Designing a nanobody against the MazF interferase of Candidatus Kentron

The site on this mRNA interferase poses a mixed chemical problem. Positively charged lysines and arginines stand among hydrophobic side chains and exposed backbone groups. A binder can meet a lysine or arginine with an acid at its tip or with a nonpolar group along its stem, and must pay for any polar group it buries without a partner.

Target sequence: MPSMTTYNFGDVVLVGFPFTDLQTTKKRPAVVISRKTYQQNRPDVILMAVTSRIRQPLATGEAMLKDWQVAGLARPSVLKPLIATLEQRRIVKVMGRLSVADMADLDVLIQTILGNSPHE

Starting nanobody (VHH, 116 residues): QVQLQESGGGLVQPGGSLRLSCAASGDTSSIFDVGWYRQSPGKQRELVATIDEDGDKYHVYSVKGRFTISRENAKNAWYLQMNSLKPEDTGVYYCHAELTRAGDSWGQGTQVTVSS

Folding the sequences together gives this model.
Amino acid sequence: MPSMTTYNFGDVVLVGFPFTDLQTTKKRPAVVISRKTYQQNRPDVILMAVTSRIRQPLATGEAMLKDWQVAGLARPSVLKPLIATLEQRRIVKVMGRLSVADMADLDVLIQTILGNSPHE
Amino acid sequence: QVQLQESGGGLVQPGGSLRLSCAASGDTSSIFDVGWYRQSPGKQRELVATIDEDGDKYHVYSVKGRFTISRENAKNAWYLQMNSLKPEDTGVYYCHAELTRAGDSWGQGTQVTVSS
Repeated sequence: MPSMTTYNFGDVVLVGFPFTDLQTTKKRPAVVISRKTYQQNRPDVILMAVTSRIRQPLATGEAMLKDWQVAGLARPSVLKPLIATLEQRRIVKVMGRLSVADMADLDVLIQTILGNSPHE
Repeated sequence: QVQLQESGGGLVQPGGSLRLSCAASGDTSSIFDVGWYRQSPGKQRELVATIDEDGDKYHVYSVKGRFTISRENAKNAWYLQMNSLKPEDTGVYYCHAELTRAGDSWGQGTQVTVSS
């Protein structure tokens, strides 16, 4: 019986390959942005990319992570508007979880990027 | 499955230099991020510097410009060059490896003492 691991919105995970890394051994962090109910009925998760290659000023759709160390990241990092649907099996492990402050910023960022409300 | 061994600690005067080494053995191909941490007496372990498999480095503000993390791929070894040492740099220094699988690895630590 296969068991499906579900992830929380705001979990920081280590994922393989699909983020343009052509080498099979290279992994990178990303943040889970899909709901558990989505994950429970599908074999995939939706992720937002994280990078430690920071260019100032930040572009529209980017946000600096204030509490990168508590989140399990090794360096100051930025959320990027690179969003992808990936199979759950590509997640290597959970590295940590965004702080409350960074979680709130992620919520705002998603609403800035995605058009899911009837905006005037 | 990955074992780390630190070396190079010791007693040094303020303004002096030390070079710490971290040698990895076992499944070293699973290492993707290495860091140096330190623990001063009565304090929690704190990050000092990190380096990833692309060579991208980060140093905390208190050591930036004085300490340099580096990597030697052929030997599965990492270094922390510590210059202009201050008494507040005193502590046990640990090597840490983040793995591309579950878990992580820590060394046993090496003592650095900076005193006049």

All structures and outcomes here come from computation, not experiment. Numbering is sequential along each chain and follows no antibody scheme. Every swap is in the binder, and each design is built on and compared with the current lead, initially the starting nanobody.

1. Thr50 in CDR2 rests against the target's Ala74 and hydrogen-bonds to its backbone, while Glu98 in CDR3 forms a salt bridge with the target's Lys93. Is the T50M/E98Q variant a stronger or weaker binder than the current lead? Prediction: much weaker. No reliable complex emerges, so the new contacts are unknown. Methionine lacks threonine's hydroxyl and glutamine lacks the charge, and either loss could matter.

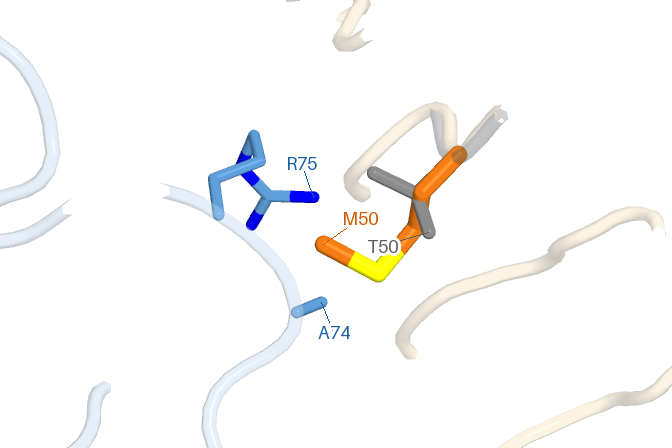
T50M overlaid on the earlier design's pose near target Ala74 and Arg75, with the old side chain gray, the new one orange and target residues blue. Throughout, dashed lines are the polar contacts of just the one model drawn; the text goes by what most predictions agree on, which may be fewer bonds.

2. Phe32 in CDR1 touches the target's Leu14, and Glu98 pairs with its Lys93. Does F32Y/E98L weaken the interaction between binder and target? Prediction: no, it tightens, and this design becomes the lead. Tyr32 keeps Leu14 and also reaches Lys93, while Leu98 gives up the salt bridge and meets the target's Ala74. The binder's Glu53 gains a salt bridge to target Lys27, though Thr50 loses its hold on Ala74. Added nonpolar contact may outweigh the lost ion pair, but neither swap can be credited alone.

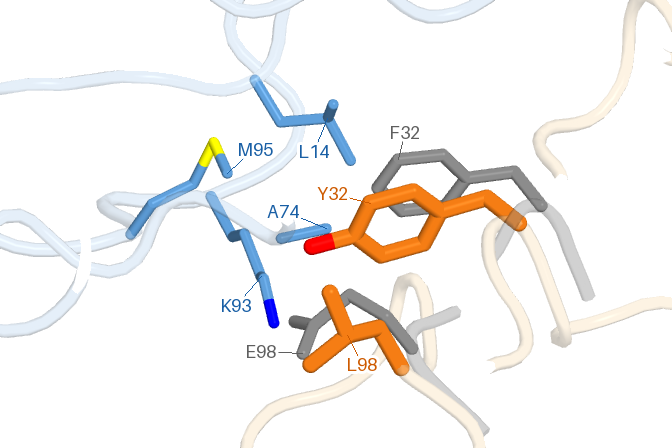
F32Y/E98L with target Leu14, Ala74, Lys93 and Met95.

3. Lys57 in CDR2 only grazes the target's Arg75, and Thr100 in CDR3 lies against its Lys27 and Val92. Does binding get worse or better with K57R/T100K? Prediction: far worse, most likely, and the binder cannot be placed with confidence. A lysine at position 100 would bring positive charge close to the target's Lys27, so repulsion is a plausible cause.

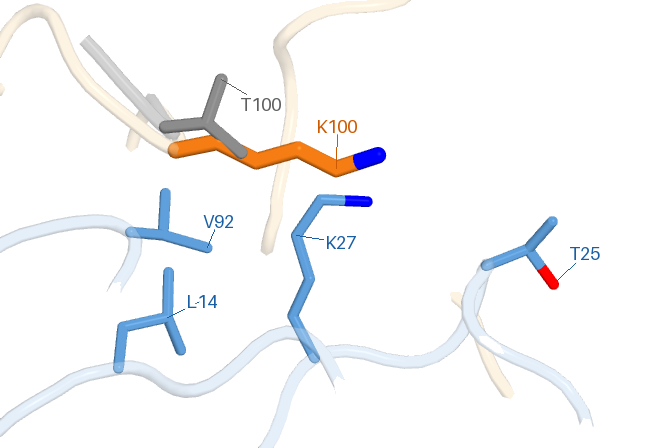
T100K overlaid on the earlier pose, with target Leu14, Thr25, Lys27 and Val92.

4. Asp56 in CDR2 forms a salt bridge with the target's Arg53 and uses its backbone to hydrogen-bond to target Arg75. Ala102 in CDR3 has no lasting contact. Would D56I/A102S hurt how this binder sticks? Prediction: no, it should help, and both swaps are carried forward. Ile56 leans on Arg53, and Ser102 still has no consistent partner. The binder's Thr50 regains its bond to the Ala74 backbone and its Asp52 pairs with Arg75, while the salt bridge from Glu53 disappears. Isoleucine may suit the arginine's hydrocarbon stem, or the gain may come from CDR2 settling differently.

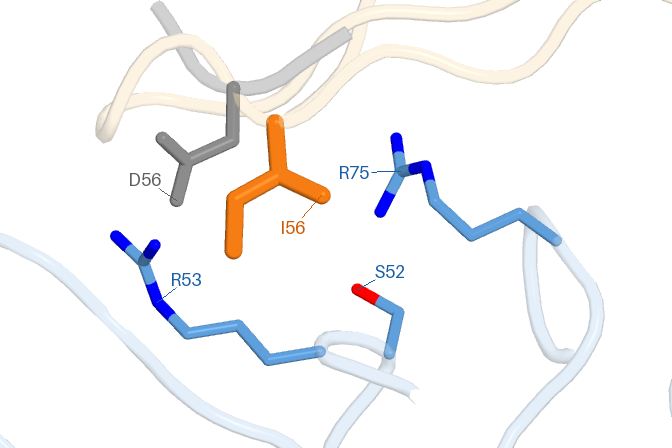
D56I with target Ser52, Arg53 and Arg75.

5. The binder's Glu53, in CDR2, now touches target Lys26 and hydrogen-bonds to the backbone of target Lys27, while Ile56 meets the target's Arg53. Is complex formation favored or disfavored by E53R/I56V? Prediction: strongly disfavored, with no dependable binding geometry. Reversing the charge beside two lysines probably causes repulsion, and the shorter valine may also give up contact.

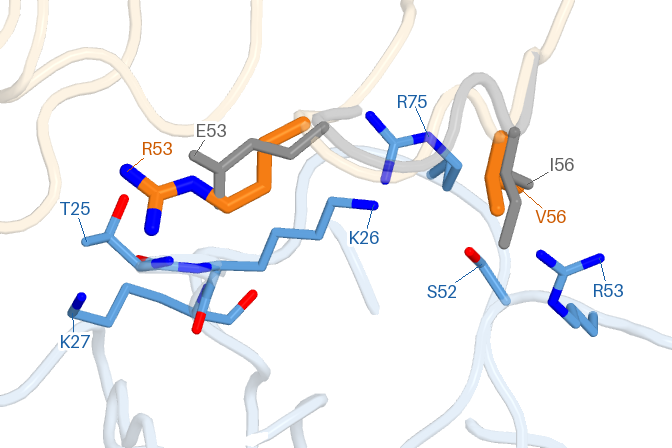
E53R/I56V overlaid on the earlier pose, with target Thr25, Lys26, Lys27, Ser52, Arg53 and Arg75.

6. In CDR2, Ile51 brushes the target's Arg75, and Asp52 lies against that arginine in a salt bridge. Is the I51Q/D52S variant a stronger or weaker binder than the current lead? Prediction: much weaker, and its placement is uncertain. Serine cannot balance the arginine's charge. Position 51 also usually faces into a nanobody's fold, where a polar glutamine could be disruptive.

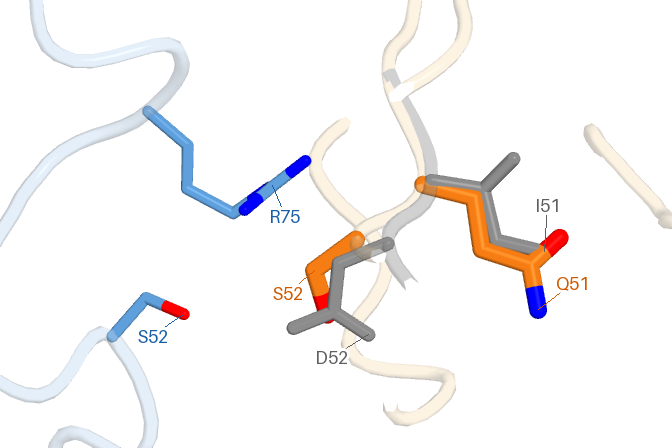
I51Q/D52S overlaid on the earlier pose, with target Ser52 and Arg75.

7. Asp33 in CDR1 makes another salt bridge to the target's Arg75, and Tyr58 in CDR2 covers target Trp68, Arg75 and Pro76. Does D33W/Y58F weaken the interaction? Prediction: yes, severely. Phe58 keeps the same three neighbors, and Trp33 trades the salt bridge for contacts with target Pro29, Leu73, Ala74 and Met95. The binder's Thr50 and Asp52 each lose a contact with Arg75. The new contacts alone do not explain the drop, though the bulky indole may shift the fit around that arginine.

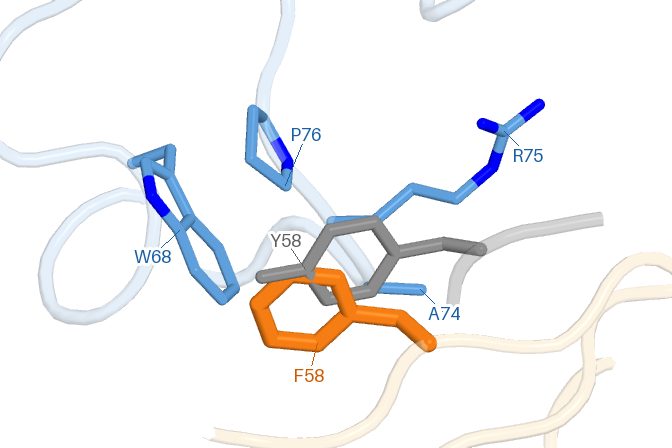
Y58F with target Trp68, Ala74, Arg75 and Pro76.

8. Thr50 hydrogen-bonds to the target's Ala74 backbone and to its Arg75, and Ile56 sits against its Arg53. Does binding get worse or better with T50V/I56R? Prediction: far worse, most likely, as no credible arrangement is found. Valine has threonine's shape but cannot make its side-chain hydrogen bonds, and Arg56 would face the target's own arginines. Either could be responsible.

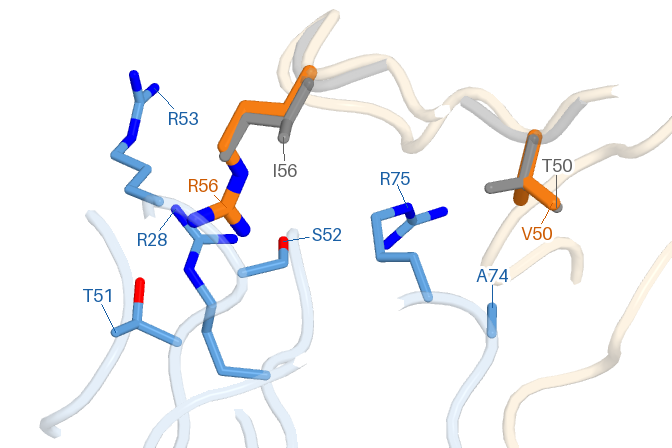
T50V/I56R overlaid on the earlier pose, with target Arg28, Thr51, Ser52, Arg53, Ala74 and Arg75.

9. Asp33 still pairs with the target's Arg75, and Tyr58 still spans its Trp68, Arg75 and Pro76. Would D33Y/Y58W hurt how this binder sticks? Prediction: no, it should help, and this design takes the lead. Tyr33 lies along target Leu73 and Ala74 and hydrogen-bonds to the backbone of target Gly72. Trp58 offers the same three neighbors a broader ring. Elsewhere, Tyr32 bonds to the target's Lys27 backbone and Ile56 meets Arg75.

The Asp33 salt bridge thus appears dispensable. The contrast with design 7 may reflect the better fit and added hydrogen bond of Tyr33, the larger ring at 58, or both.

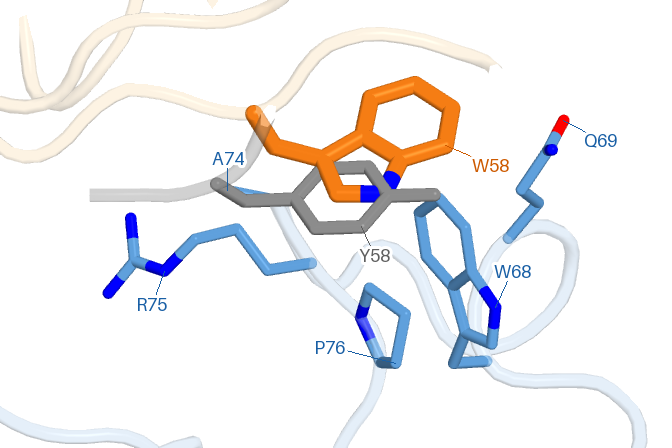
Y58W with target Trp68, Gln69, Ala74, Arg75 and Pro76.

10. In CDR3, Thr100 now only skims the target's Leu14, Lys27, Val92 and Lys93, while the backbone of Gly103 hydrogen-bonds to Lys93. Is complex formation favored or disfavored by T100V/G103P? Prediction: favored, and the pair joins the lead. Val100 settles against Lys27 and Val92, whereas Pro103 loses the hydrogen bond and scarcely reaches Lys93. The binder's Arg101 exchanges its bond to Lys93 for a backbone-to-backbone bond with Val92, and Glu53 again pairs with Lys27. Valine probably suits this partly nonpolar patch, and proline may stiffen the loop in a useful shape.

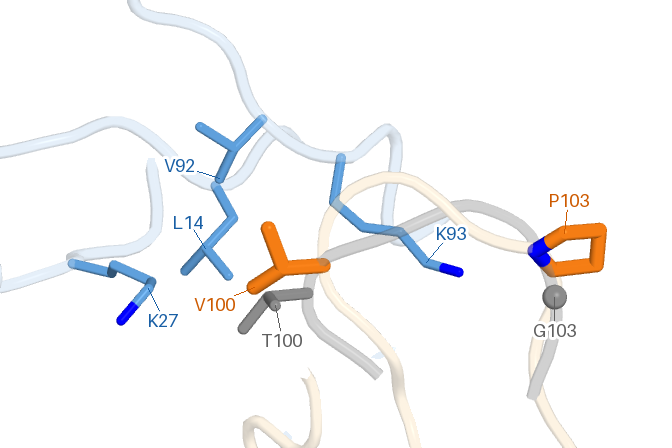
T100V/G103P with target Leu14, Lys27, Val92 and Lys93.

11. Tyr32 contacts the target's Leu14 and Lys27 and hydrogen-bonds to the Lys27 backbone, while Thr50 holds target Ala74. Is the Y32W/T50W variant a stronger or weaker binder than the current lead? Prediction: much weaker, without a trustworthy model of the complex. Both swaps remove a hydroxyl and add bulk, so crowding and lost hydrogen bonds are likely causes.

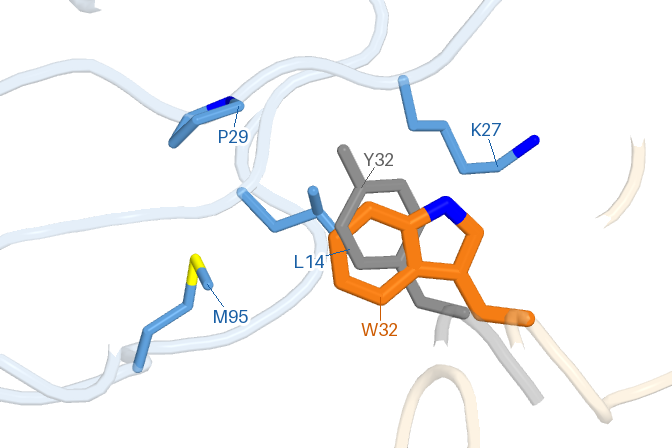
Y32W with target Leu14, Lys27, Pro29 and Met95.

12. Glu53 and Asp54 in CDR2 form salt bridges with the target's Lys27 and Arg28, respectively. Does E53D/D54S weaken the interaction? Prediction: no, it is essentially unaffected, and the lead stays as it is. Neither new residue keeps a regular contact, while Tyr32 picks up the target's Met95. These bridges probably contribute little, perhaps because water competes for them. Unlike the arginine in design 5, neither replacement adds a positive charge.

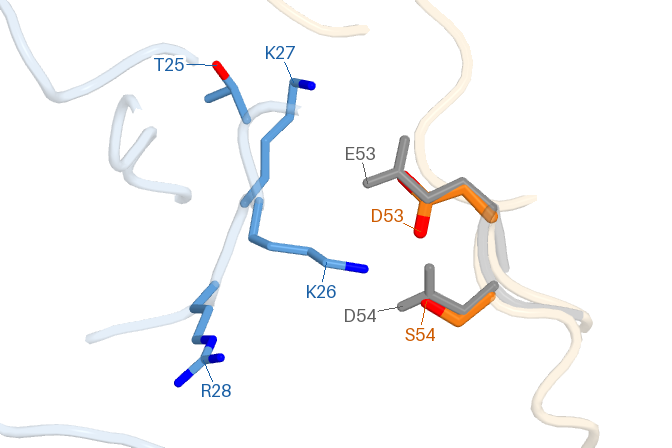
E53D/D54S with target Thr25, Lys26, Lys27 and Arg28.

13. Thr50 bonds to the target's Ala74 backbone, and Trp58 covers its Trp68, Arg75 and Pro76. Does binding get worse or better with T50R/W58M? Prediction: far worse, most likely. Arg50 still touches Ala74 but bonds to the backbone of target Leu73 instead. Met58 loses Pro76, Tyr33 loses Leu73, and the Glu53 salt bridge breaks. A long cation may fit poorly beside Arg75, and methionine lacks the flat face that a ring offers.

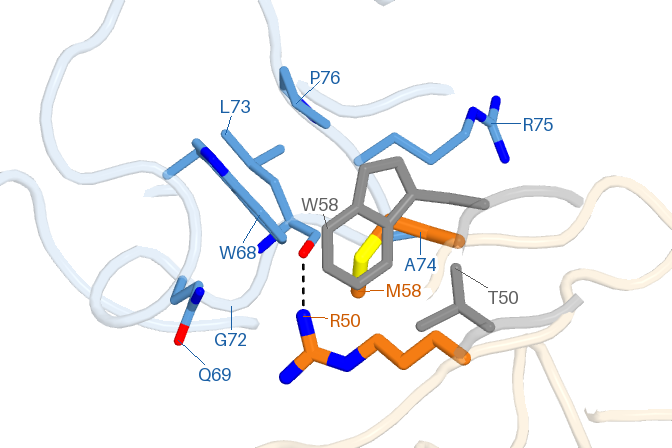
T50R/W58M with target Trp68, Gln69, Gly72, Leu73, Ala74, Arg75 and Pro76.

14. Tyr32 lies against the target's Leu14 and Lys27, and Ile56 against its Arg75. Would Y32D/I56P hurt how this binder sticks? Prediction: yes, badly, and how the two would meet is unclear. Aspartate might attract the lysine, but it cannot replace a ring against leucine. Proline may also distort CDR2.

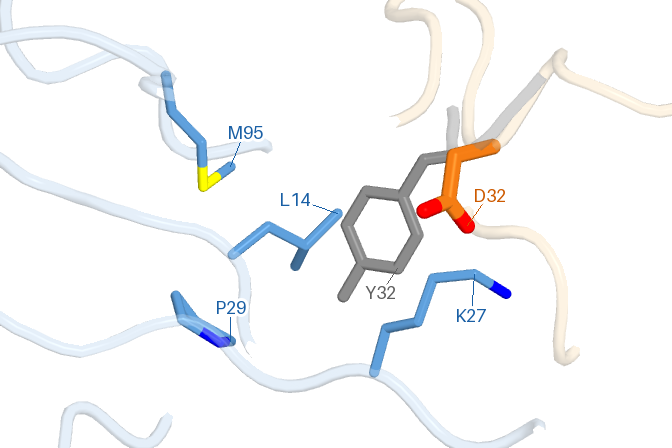
Y32D overlaid on the earlier pose, with target Leu14, Lys27, Pro29 and Met95.

15. Tyr32 hydrogen-bonds to the target's Lys27 backbone, and Ser102 now uses its own backbone to bond to target Lys93. Is complex formation favored or disfavored by Y32F/S102W? Prediction: strongly disfavored. Phe32 still touches Leu14 and Lys27 but loses the hydrogen bond, and the Glu53 salt bridge goes too. Trp102 keeps the backbone bond and adds no contact. The missing hydroxyl is a likely cause, though tryptophan's bulk may share the blame.

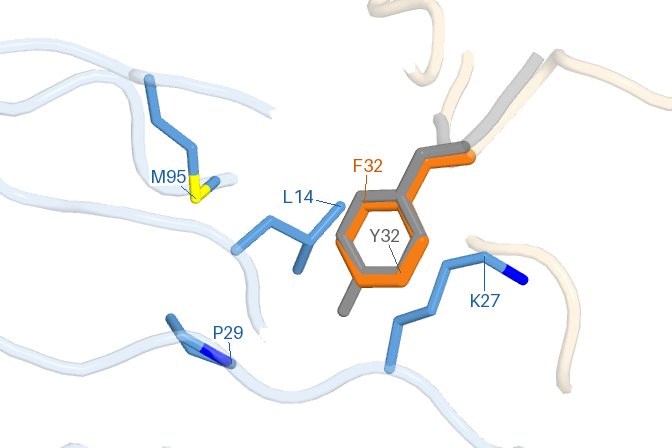
Y32F with target Leu14, Lys27, Pro29 and Met95.

16. Asp52 forms a salt bridge with the target's Arg75, and Pro103 makes only light contact with its Lys93. Is the D52L/P103V variant a stronger or weaker binder than the current lead? Prediction: much weaker, with no convincing placement on the target. As in design 6, Arg75 loses an acidic partner, which suggests that this bridge matters. Valine may also loosen CDR3.

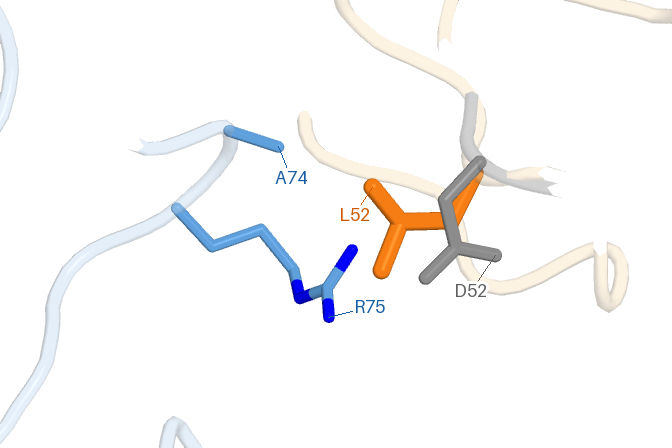
D52L overlaid on the earlier pose, with target Ala74 and Arg75.

The best overall is design 10, which carries F32Y/D33Y/D56I/Y58W/E98L/T100V/A102S/G103P. Its interface is modelled with confidence, and it is predicted to bind far better than the starting nanobody.

Final sequence: QVQLQESGGGLVQPGGSLRLSCAASGDTSSIYYVGWYRQSPGKQRELVATIDEDGIKWHVYSVKGRFTISRENAKNAWYLQMNSLKPEDTGVYYCHALLVRSPDSWGQGTQVTVSS

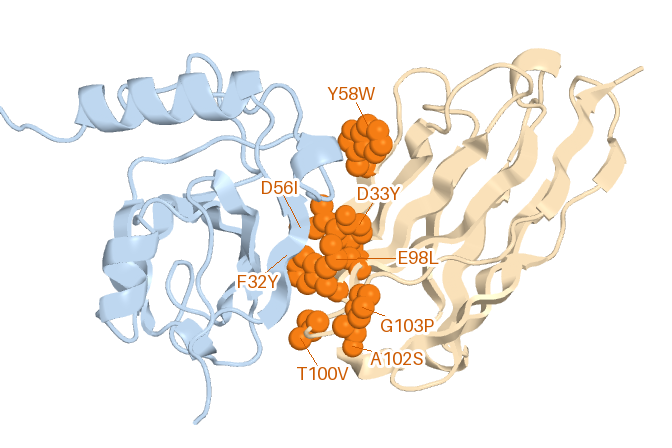
The whole final complex, with the target pale blue, the binder pale orange and the side chains that differ from the start as orange spheres.

What does this target want from a binder? Because all swaps came in pairs, preferences at single positions are inferences. Around the target's Gly72 to Pro76 loop, the predictions favor tyrosine at binder position 33, a small hydroxyl-bearing threonine at 50, aspartate at 52 to pair with Arg75, isoleucine at 56 and tryptophan at 58. Framework Leu47 adds contact with the target's Trp68 and Gln69.

On the target's strands, they favor tyrosine at binder position 32, with its ring on Leu14 and a hydrogen bond to the Lys27 backbone. They also favor nonpolar residues in CDR3: Leu98 against target Lys93 and Met95, and Val100 against target Lys27 and Val92. That loop, with Pro103 in place, holds Val92 and Lys93 through backbone hydrogen bonds, and its Asp104 pairs with Lys93.

The predictions argue against new positive charge at binder positions 50, 53, 56 or 100, against replacing Thr50 or Asp52, and against tryptophan at 32, 33 or 102. The salt bridges from 53 and 54 look optional. Basic as this site is, the predictions favor well-fitted nonpolar contact and backbone hydrogen bonds, with acids at a few chosen places.